# Mutations in a minibinder against an IS402-like domain protein

The target was an insertion element IS402-like domain-containing protein from Corynebacterium glutamicum.

Target sequence: MLALPSSIIDPLWCQFAALIPPVTDTHPLRCHRPRIPDRIIFDKLIQVLVLGASYAKIADTTCSATTLRTRRDEWITAGIFEQLEQICLEFYDRIVGLDL

The starting design was a 94-residue helical minibinder.

Starting sequence: NNPILTLLAALGLVGLMRLADIIDQVRNGEDPEELEREFEYIRRRYRRILRRLLELSSDPELREEYEFYEELMDRAEERFERAVRKSRKKKKKQ

A model of the two together, with the target as the first chain:
Amino acid sequence: MLALPSSIIDPLWCQFAALIPPVTDTHPLRCHRPRIPDRIIFDKLIQVLVLGASYAKIADTTCSATTLRTRRDEWITAGIFEQLEQICLEFYDRIVGLDL
Amino acid sequence: NNPILTLLAALGLVGLMRLADIIDQVRNGEDPEELEREFEYIRRRYRRILRRLLELSSDPELREEYEFYEELMDRAEERFERAVRKSRKKKKKQ
């Protein structure tokens, strides 16, 4: 089985996407290539975690293994995964604190 | 949209990410004895977190999602044990 159901992954994506810093290229050059959409990277990183598979096995024509690793490393450096963990744990603490 | 289900999935994925990082450290040659303790601590912490979320609701979809992450954590443990055995083989050759 490949991925999580869309009913789970879509709300998770909305939270994660809000944490991604925008990438801006203000140079006047017209030959810049567009980046692979963040959602494609996100979906493939989820597959790596869920399937326990290598980046080479998850990569396909939409996104290479090198691109997956590069974008993951950018997000690690930006602290996005740590921010998501913090938000989730804070919400968890509030929910558990209200449990009777 | 079920925010408890979404939170359980998010924390399940975070737990798996933490376990995968420990597995990678073993594969990169770090000492497996300390990493065994860290792996068990992270696995137990996140399993308890997910179980507490499951106890907040009788929703069968939440139970199914909990069991899914529990199985994935079991498979991560098998991968960890395999990585430790490979690490020990390399040390014997050295």

The site was a largely helical, hydrophobic surface with the acidic target residue E85 alongside it. Binder helix 1 ran across target I8, I46, L49, F81 and C88, helix 2 covered target Y92 and I95, and helix 3 met target L4 and V50. No binding measurements entered this work, and every structure and effect is a prediction. Each round applied mutations, all in the binder, to the best design so far.

Round 1. Within the binder, R48I/E65D decreased predicted affinity for the target. Position 48 in helix 2 only grazed target Y92 with either side chain. In helix 3, the shorter aspartate kept a faint contact with target I8 but no longer reached target L4, which binder L13 also left. These small changes did not clearly explain the loss, and the starting design was retained.

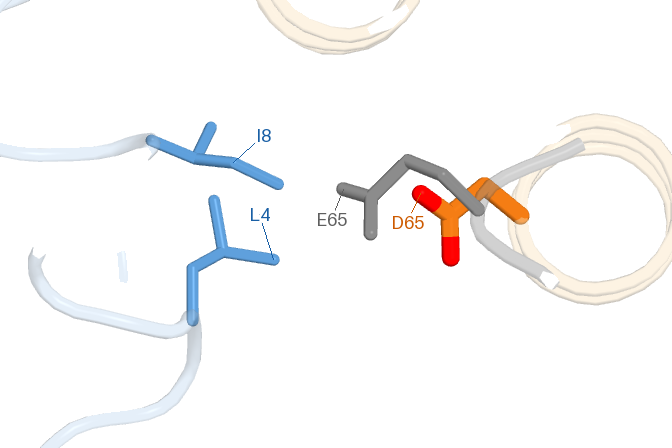
Binder E65D near target L4 and I8, with the old side chain in gray, the new one in orange and target residues in blue. The close-ups each come from a single predicted structure, whose polar contacts are dashed; the text goes by what most predictions agree on, which may be fewer bonds.

Round 2. The binder bearing A10R/R52F was predicted to stick far worse than the starting design. A10 in helix 1 had lain close to target L12 and C88, and R52 in helix 2 had rested against target Y92. The variant could not be placed reliably. A long, charged arginine may have fitted poorly in the hydrophobic space around position 10, although the two mutations were not separated.

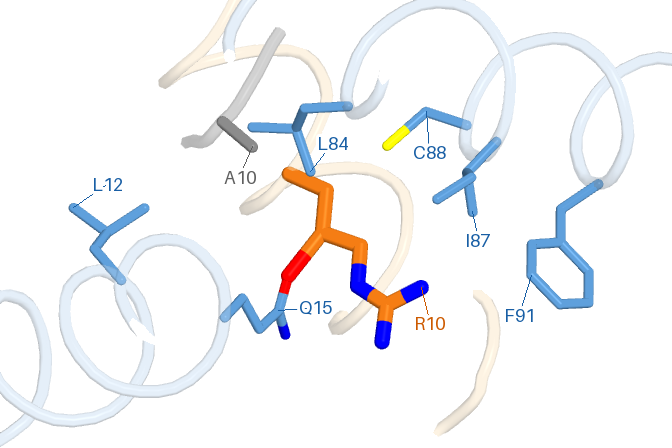
Binder A10R with target L12, Q15, L84, I87, C88 and F91.

Round 3. L5Y/V14A/L16F was expected to lower affinity sharply. All lay in helix 1, where L5 had touched target I8, V14 had leaned on target E85, and L16 had brushed target L49. No dependable model of the complex emerged, so it remained unclear whether the added aromatic bulk or the trimmed valine was responsible.

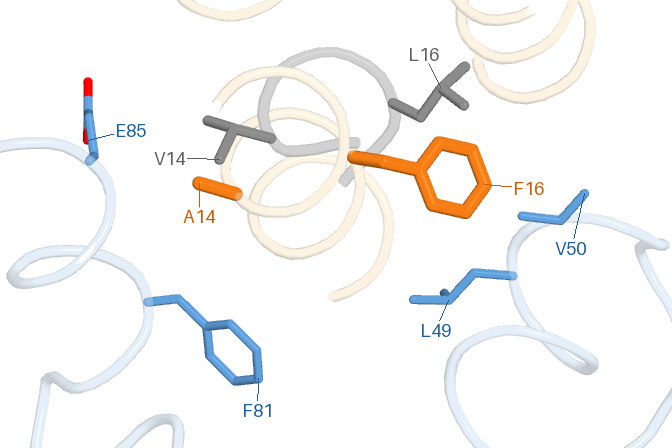
Binder V14A and L16F with target L49, V50, F81 and E85.

Round 4. Predicted binding under R18Y/L19M/L54A was roughly preserved. In helix 1, the salt bridge from R18 to target E85 gave way to a tyrosine hydrogen bond, while binder R45 formed a new salt bridge to E85 that may have compensated. Positions 19 and 54 had no consistent target contact before or after. The mutations were not carried forward.

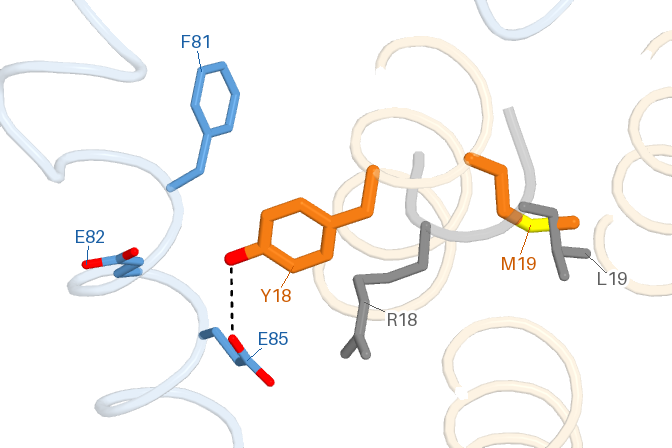
Binder R18Y and L19M with target F81, E82 and E85.

Round 5. M17V/R52G/L72Y was flagged as a predicted affinity loss. Valine at binder position 17 still met target L49 and F81, but glycine at 52 gave up most of the contact with target Y92. In helix 3, tyrosine at 72 lay against target L51 instead of V50. Removing the arginine probably left Y92 less well covered, and glycine also tends to weaken helices.

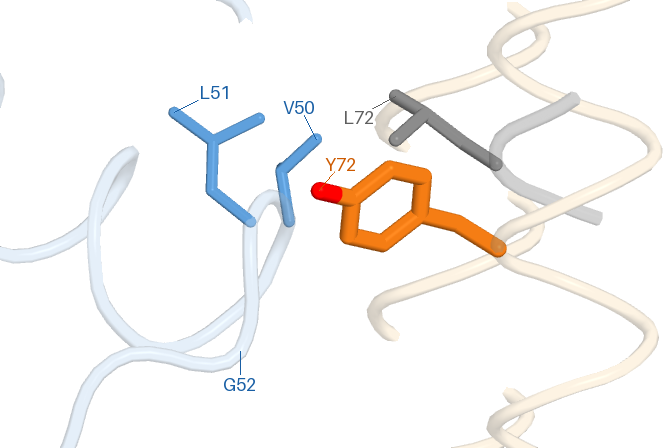
Binder L72Y with target V50, L51 and G52.

Round 6. Under L13M/I49S/E65K, the modelled interaction was strongly disfavoured. Binder L13 had contacted target L4 and I46, binder I49 had covered target Y92, and binder E65 had skimmed target L4 and I8. The variant had no trustworthy binding position. A small polar serine would be a poor partner for the Y92 ring, but the other mutations may have shared in the loss.

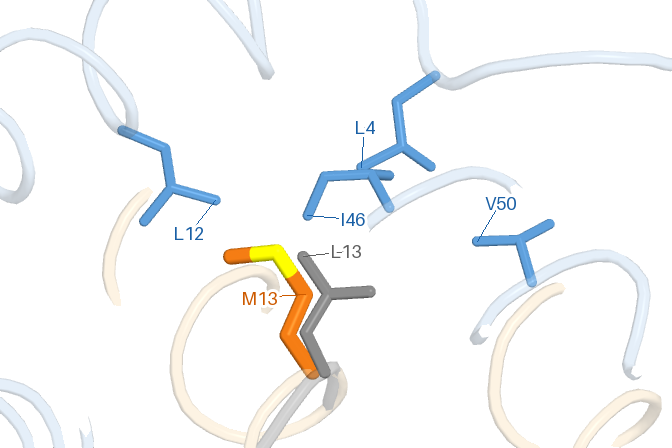
Binder L13M, laid onto the earlier design's pose, with target L4, L12, I46 and V50.

Round 7. The I4A/Y46P change decreased computed affinity. Binder position 4 had no lasting target contact in either form, whereas proline at 46 removed a hydrogen bond to target E85. The binder shifted, and its L11 separated from target L89 and Y92. Proline lacks a backbone amide hydrogen and may have distorted helix 2.

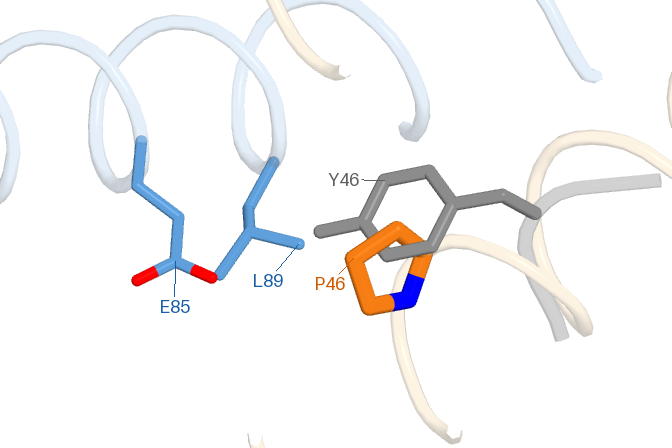
Binder Y46P with target E85 and L89.

Round 8. The binder bearing L11F/L53F was predicted to stick worse than the best design so far, still the starting one. Binder L11 had fitted among target C88, L89 and Y92; phenylalanine kept C88 and L89 but exchanged Y92 for E85. Binder F53 stayed on target Y92, while binder I49 lost it. The larger rings may have disturbed the fit around this tyrosine.

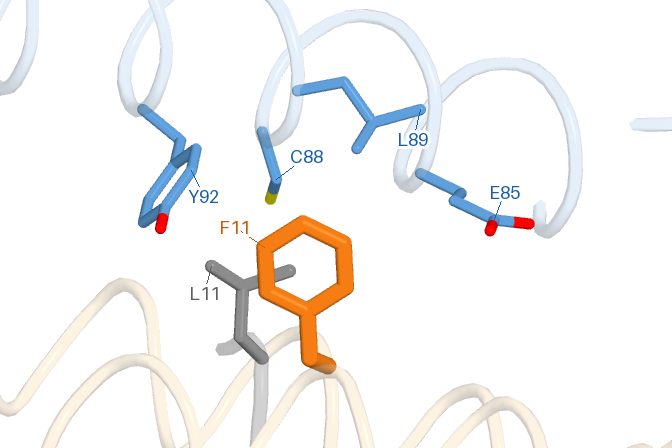
Binder L11F with target E85, C88, L89 and Y92.

Round 9. A20Q/L56K/Y69L was expected to raise affinity. In helix 1, glutamine at 20 settled against target L49, which alanine had hardly reached. In helix 2, lysine at 56 kept target I95 and added V96, presumably through its hydrocarbon stem. Position 69 lost a faint contact with target L4, and binder L13 moved from L4 to target L12 and F42. All three mutations were carried forward.

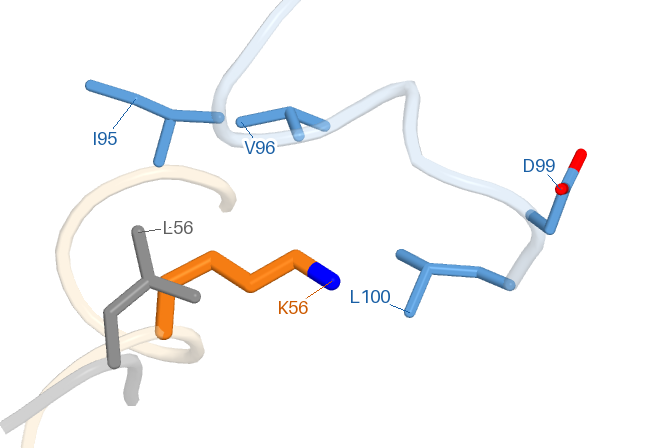
Binder L56K with target I95, V96, D99 and L100.

Round 10. Predicted binding under T6I/L7A/L11R was impaired. Isoleucine at 6 kept target P11 and added I8, but alanine at 7 lost target C88 and F91. Arginine at 11 formed a salt bridge with target E85 while leaving L89 and Y92, and binder K56 came away from target I95 and V96. The new charge pair apparently did not repay the lost hydrophobic contact.

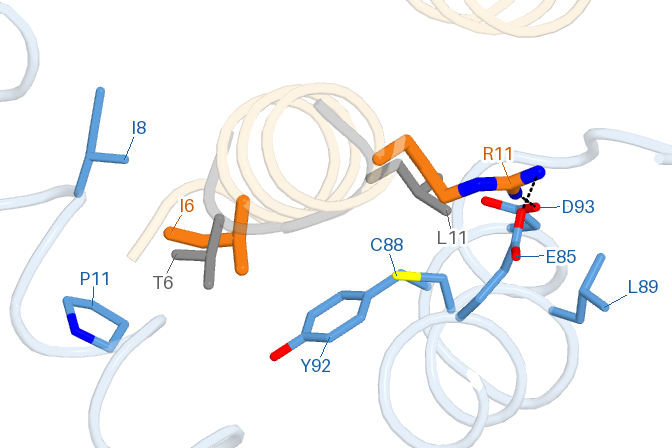
Binder L11R and T6I with target I8, P11, E85, C88, L89, Y92 and D93.

Round 11. P3L/L53F/E65P was flagged as making little difference to predicted affinity. Leucine at 3 met target F91 as proline had, phenylalanine at 53 kept target Y92 but lost I95, and position 65 gave up only marginal contacts. Tolerance of L53F here pointed tentatively to L11F as the problem in round 8. The round 9 design was retained.

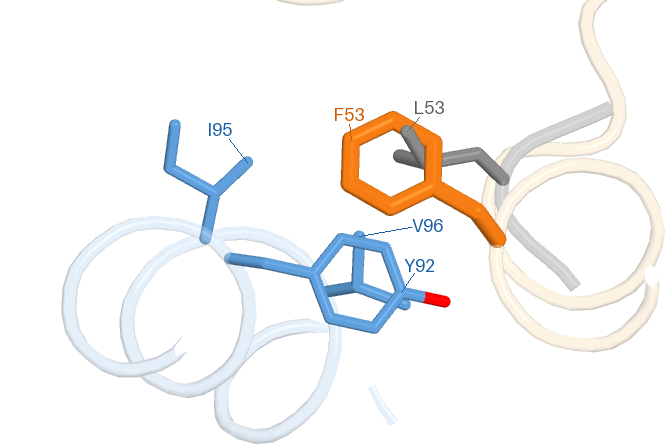
Binder L53F with target Y92, I95 and V96.

Round 12. Under Q20A/K56L, the modelled interaction was disfavoured. This reversed two of the round 9 mutations and kept Y69L. Alanine again scarcely reached target L49, leucine touched target I95 without V96, and binder L13 returned from target L12 and F42 to L4. Y69L alone therefore did not account for the earlier gain, which needed binder Q20, K56 or both.

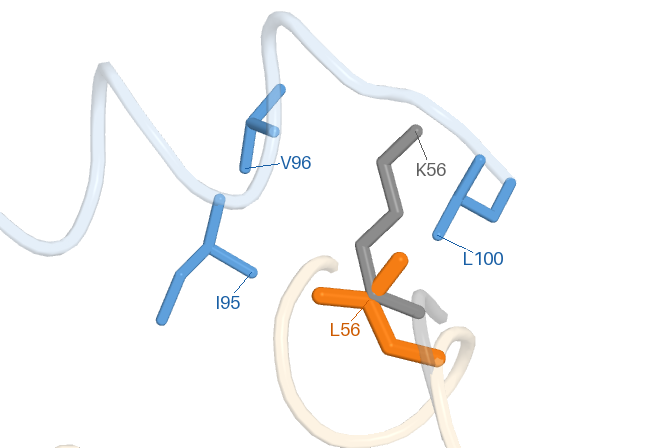
Binder K56L with target I95, V96 and L100.

Round 13. Within the binder, L7M/A10I/F68Y decreased predicted affinity. Methionine at 7 kept the leucine's contacts and added target I95, and isoleucine at 10 pressed against target L12, Q15, L84 and C88. However, tyrosine at 68 lost target L4, and binder L5, T6 and L13 lost target I8, P11 and F42, respectively. Bulk at position 10 may have wedged helix 1 away from the surface.

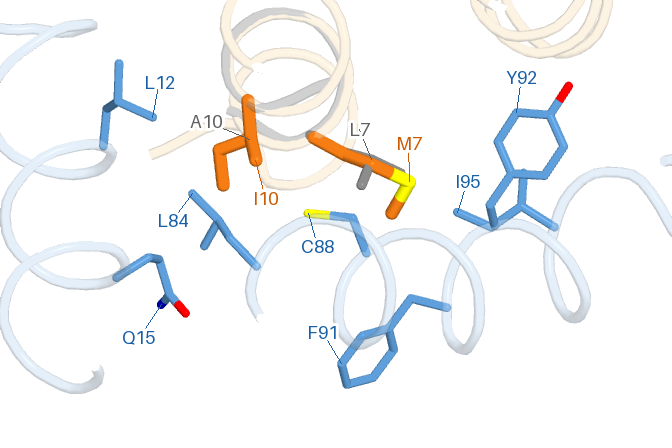
Binder L7M and A10I with target L12, Q15, L84, C88, F91, Y92 and I95.

Round 14. The binder bearing L11Y/L16N/E61A was predicted to stick far worse than the best design so far. Tyrosine at 11 exchanged target Y92 for E85, as phenylalanine had. Asparagine at 16 still met target L49, but placed a polar amide against a hydrocarbon side chain. Alanine at 61 lost only a glancing contact with target S7, making the helix 1 mutations the likelier causes.

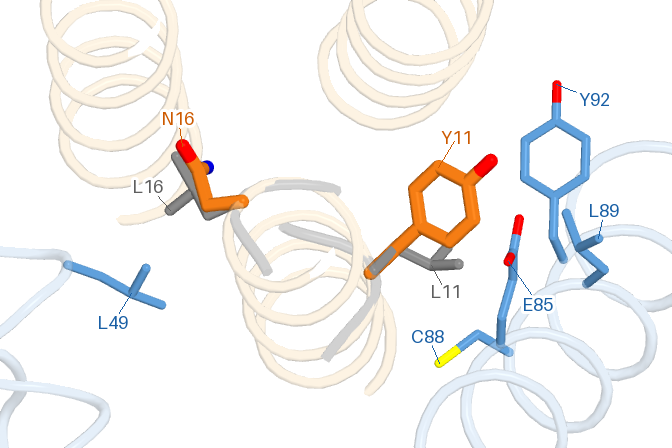
Binder L11Y and L16N with target L49, E85, C88, L89 and Y92.

Round 15. L13F/M73L was expected to raise affinity. Binder L13 had contacted target L12, F42 and I46; phenylalanine kept these and also reached target F16, L49, F81 and L84. Position 73 in helix 3 made no regular target contact with either residue. The gain most plausibly came from the ring filling an aromatic-rich pocket that leucine had only partly occupied. Both mutations were carried forward.

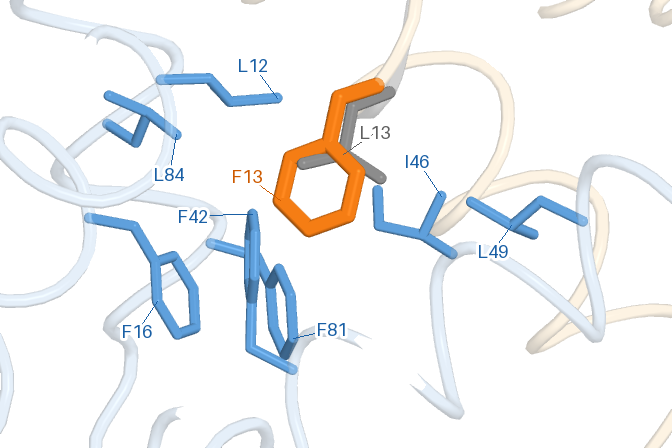
Binder L13F with target L12, F16, F42, I46, L49, F81 and L84.

Round 16. Predicted binding under F13Y/E61V/L72I was impaired. Tyrosine at 13 touched only target L4, L12 and I46, abandoning the pocket's phenylalanines. Valine at 61 lost the faint contact with target S7, and isoleucine at 72 stayed on target V50. The hydroxyl was probably difficult to bury in so nonpolar a pocket.

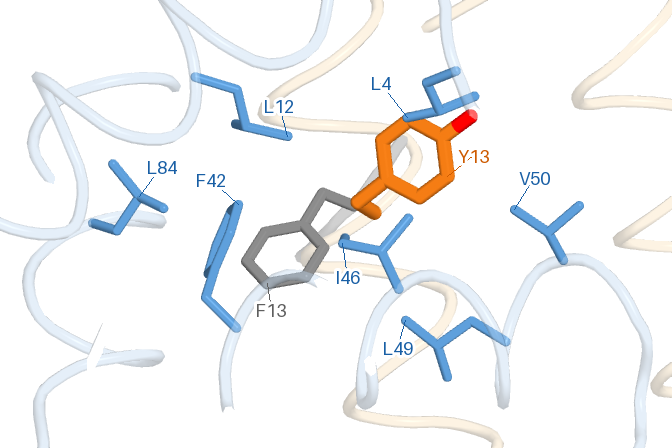
Binder F13Y with target L4, L12, F42, I46, L49, V50 and L84.

Round 17. F13M/R45I was flagged as a predicted affinity loss. Methionine at 13 reached target L12, F42 and I46, as leucine once had, but missed target F16, L49, F81 and L84. Isoleucine at 45 in helix 2 lost weak contacts with target E85 and L89. The result was consistent with the pocket preferring a broad nonpolar ring to a slender chain.

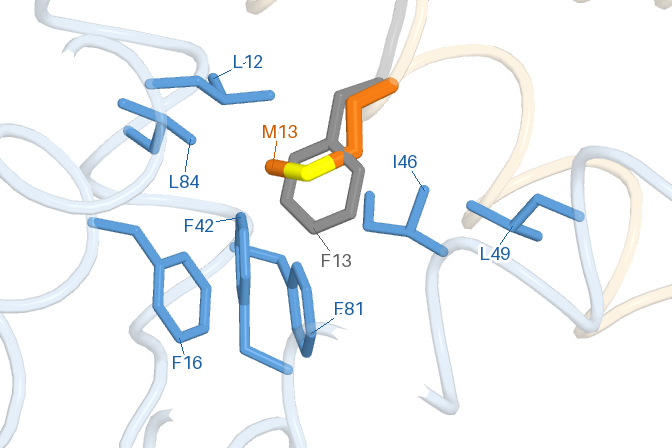
Binder F13M with target L12, F16, F42, I46, L49, F81 and L84.

Round 18. Under L16I/I49L, the modelled interaction was disfavoured. Isoleucine at binder position 16 kept target L49, while leucine at binder position 49 kept target Y92 and gained both L89 and a backbone hydrogen bond with Y92. Elsewhere, binder L11 lost target L89, binder Q20 lost target V48, and binder D24 lost its hydrogen bond to target Y55. Even these isomeric swaps seemed to unsettle neighbouring contacts.

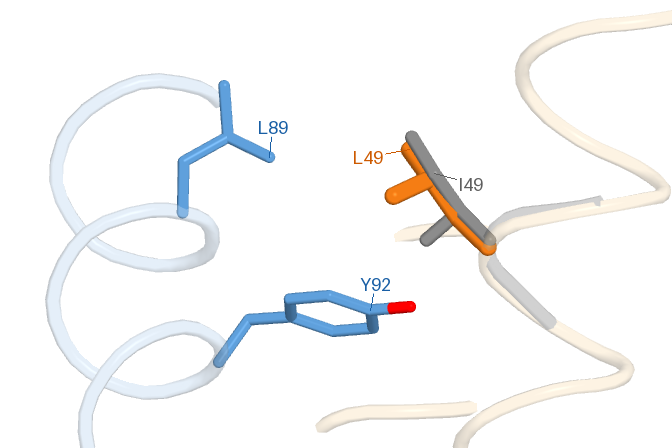
Binder I49L with target L89 and Y92.

Round 19. The L16G/R52N/L72P change greatly decreased computed affinity. Glycine at 16 nearly lost target L49. Asparagine at 52 kept target Y92 and hydrogen-bonded to it, but lacked the arginine's salt bridge to target D99. Proline at 72 touched target L49 and V50, yet it and the glycine may each have destabilised a helix. Binder F13 also lost target L84.

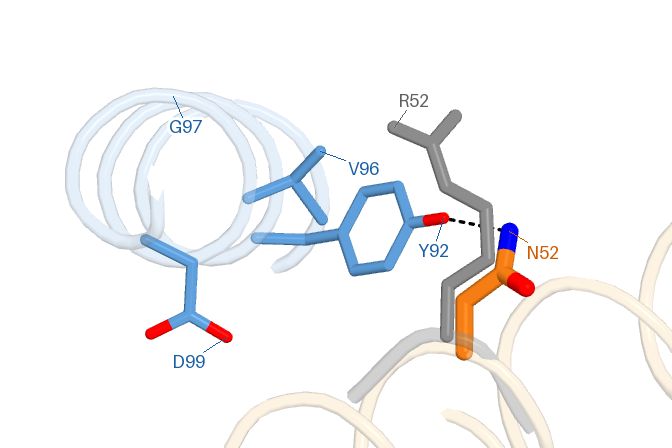
Binder R52N with target Y92, V96, G97 and D99.

The best design overall was that of round 15. It carried L13F/A20Q/L56K/Y69L/M73L and was predicted to bind far better than the start, with a confidently modelled interface.

Final sequence: NNPILTLLAALGFVGLMRLQDIIDQVRNGEDPEELEREFEYIRRRYRRILRRLLEKSSDPELREEYEFLEELLDRAEERFERAVRKSRKKKKKQ

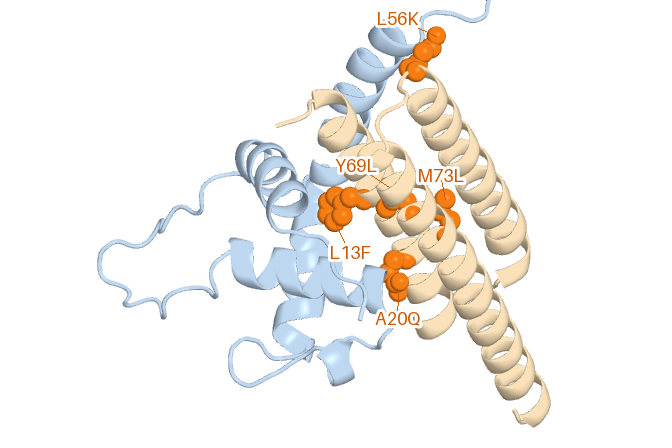
The final complex, with the target in pale blue, the binder in pale orange and side chains that differ from the start as orange spheres.

The predictions favoured a closely fitted hydrophobic face on binder helix 1, although mutations always came in groups and single-position preferences remain inferences. Phenylalanine at 13 best filled the pocket lined by target L12, F16, F42, I46, L49, F81 and L84. Leucines at 7 and 11 covered the target patch of C88, L89, F91 and Y92, with a small alanine at 10 between them. Binder L16, M17 and Q20 surrounded target L49.

In helix 2, the favoured arrangement placed binder I49, R52 and L53 over target Y92, with K56 reaching target I95 and V96. In helix 3, binder F68 and L72 covered target V50. Polar partners lay around this core: binder R18 and Y46 for target E85, binder D24 for target Y55 and R72, and binder R52 for target D99.

The predictions argued against larger residues at binder position 10, aromatic or charged residues at 11, tyrosine or methionine at 13, and replacing binder L16 or R52. Glycine or proline at interface positions 16, 46, 52 and 72 also accompanied losses, though proline at the peripheral position 65 was tolerated. New contacts generally did not improve predicted binding when they came at the expense of the existing hydrophobic fit.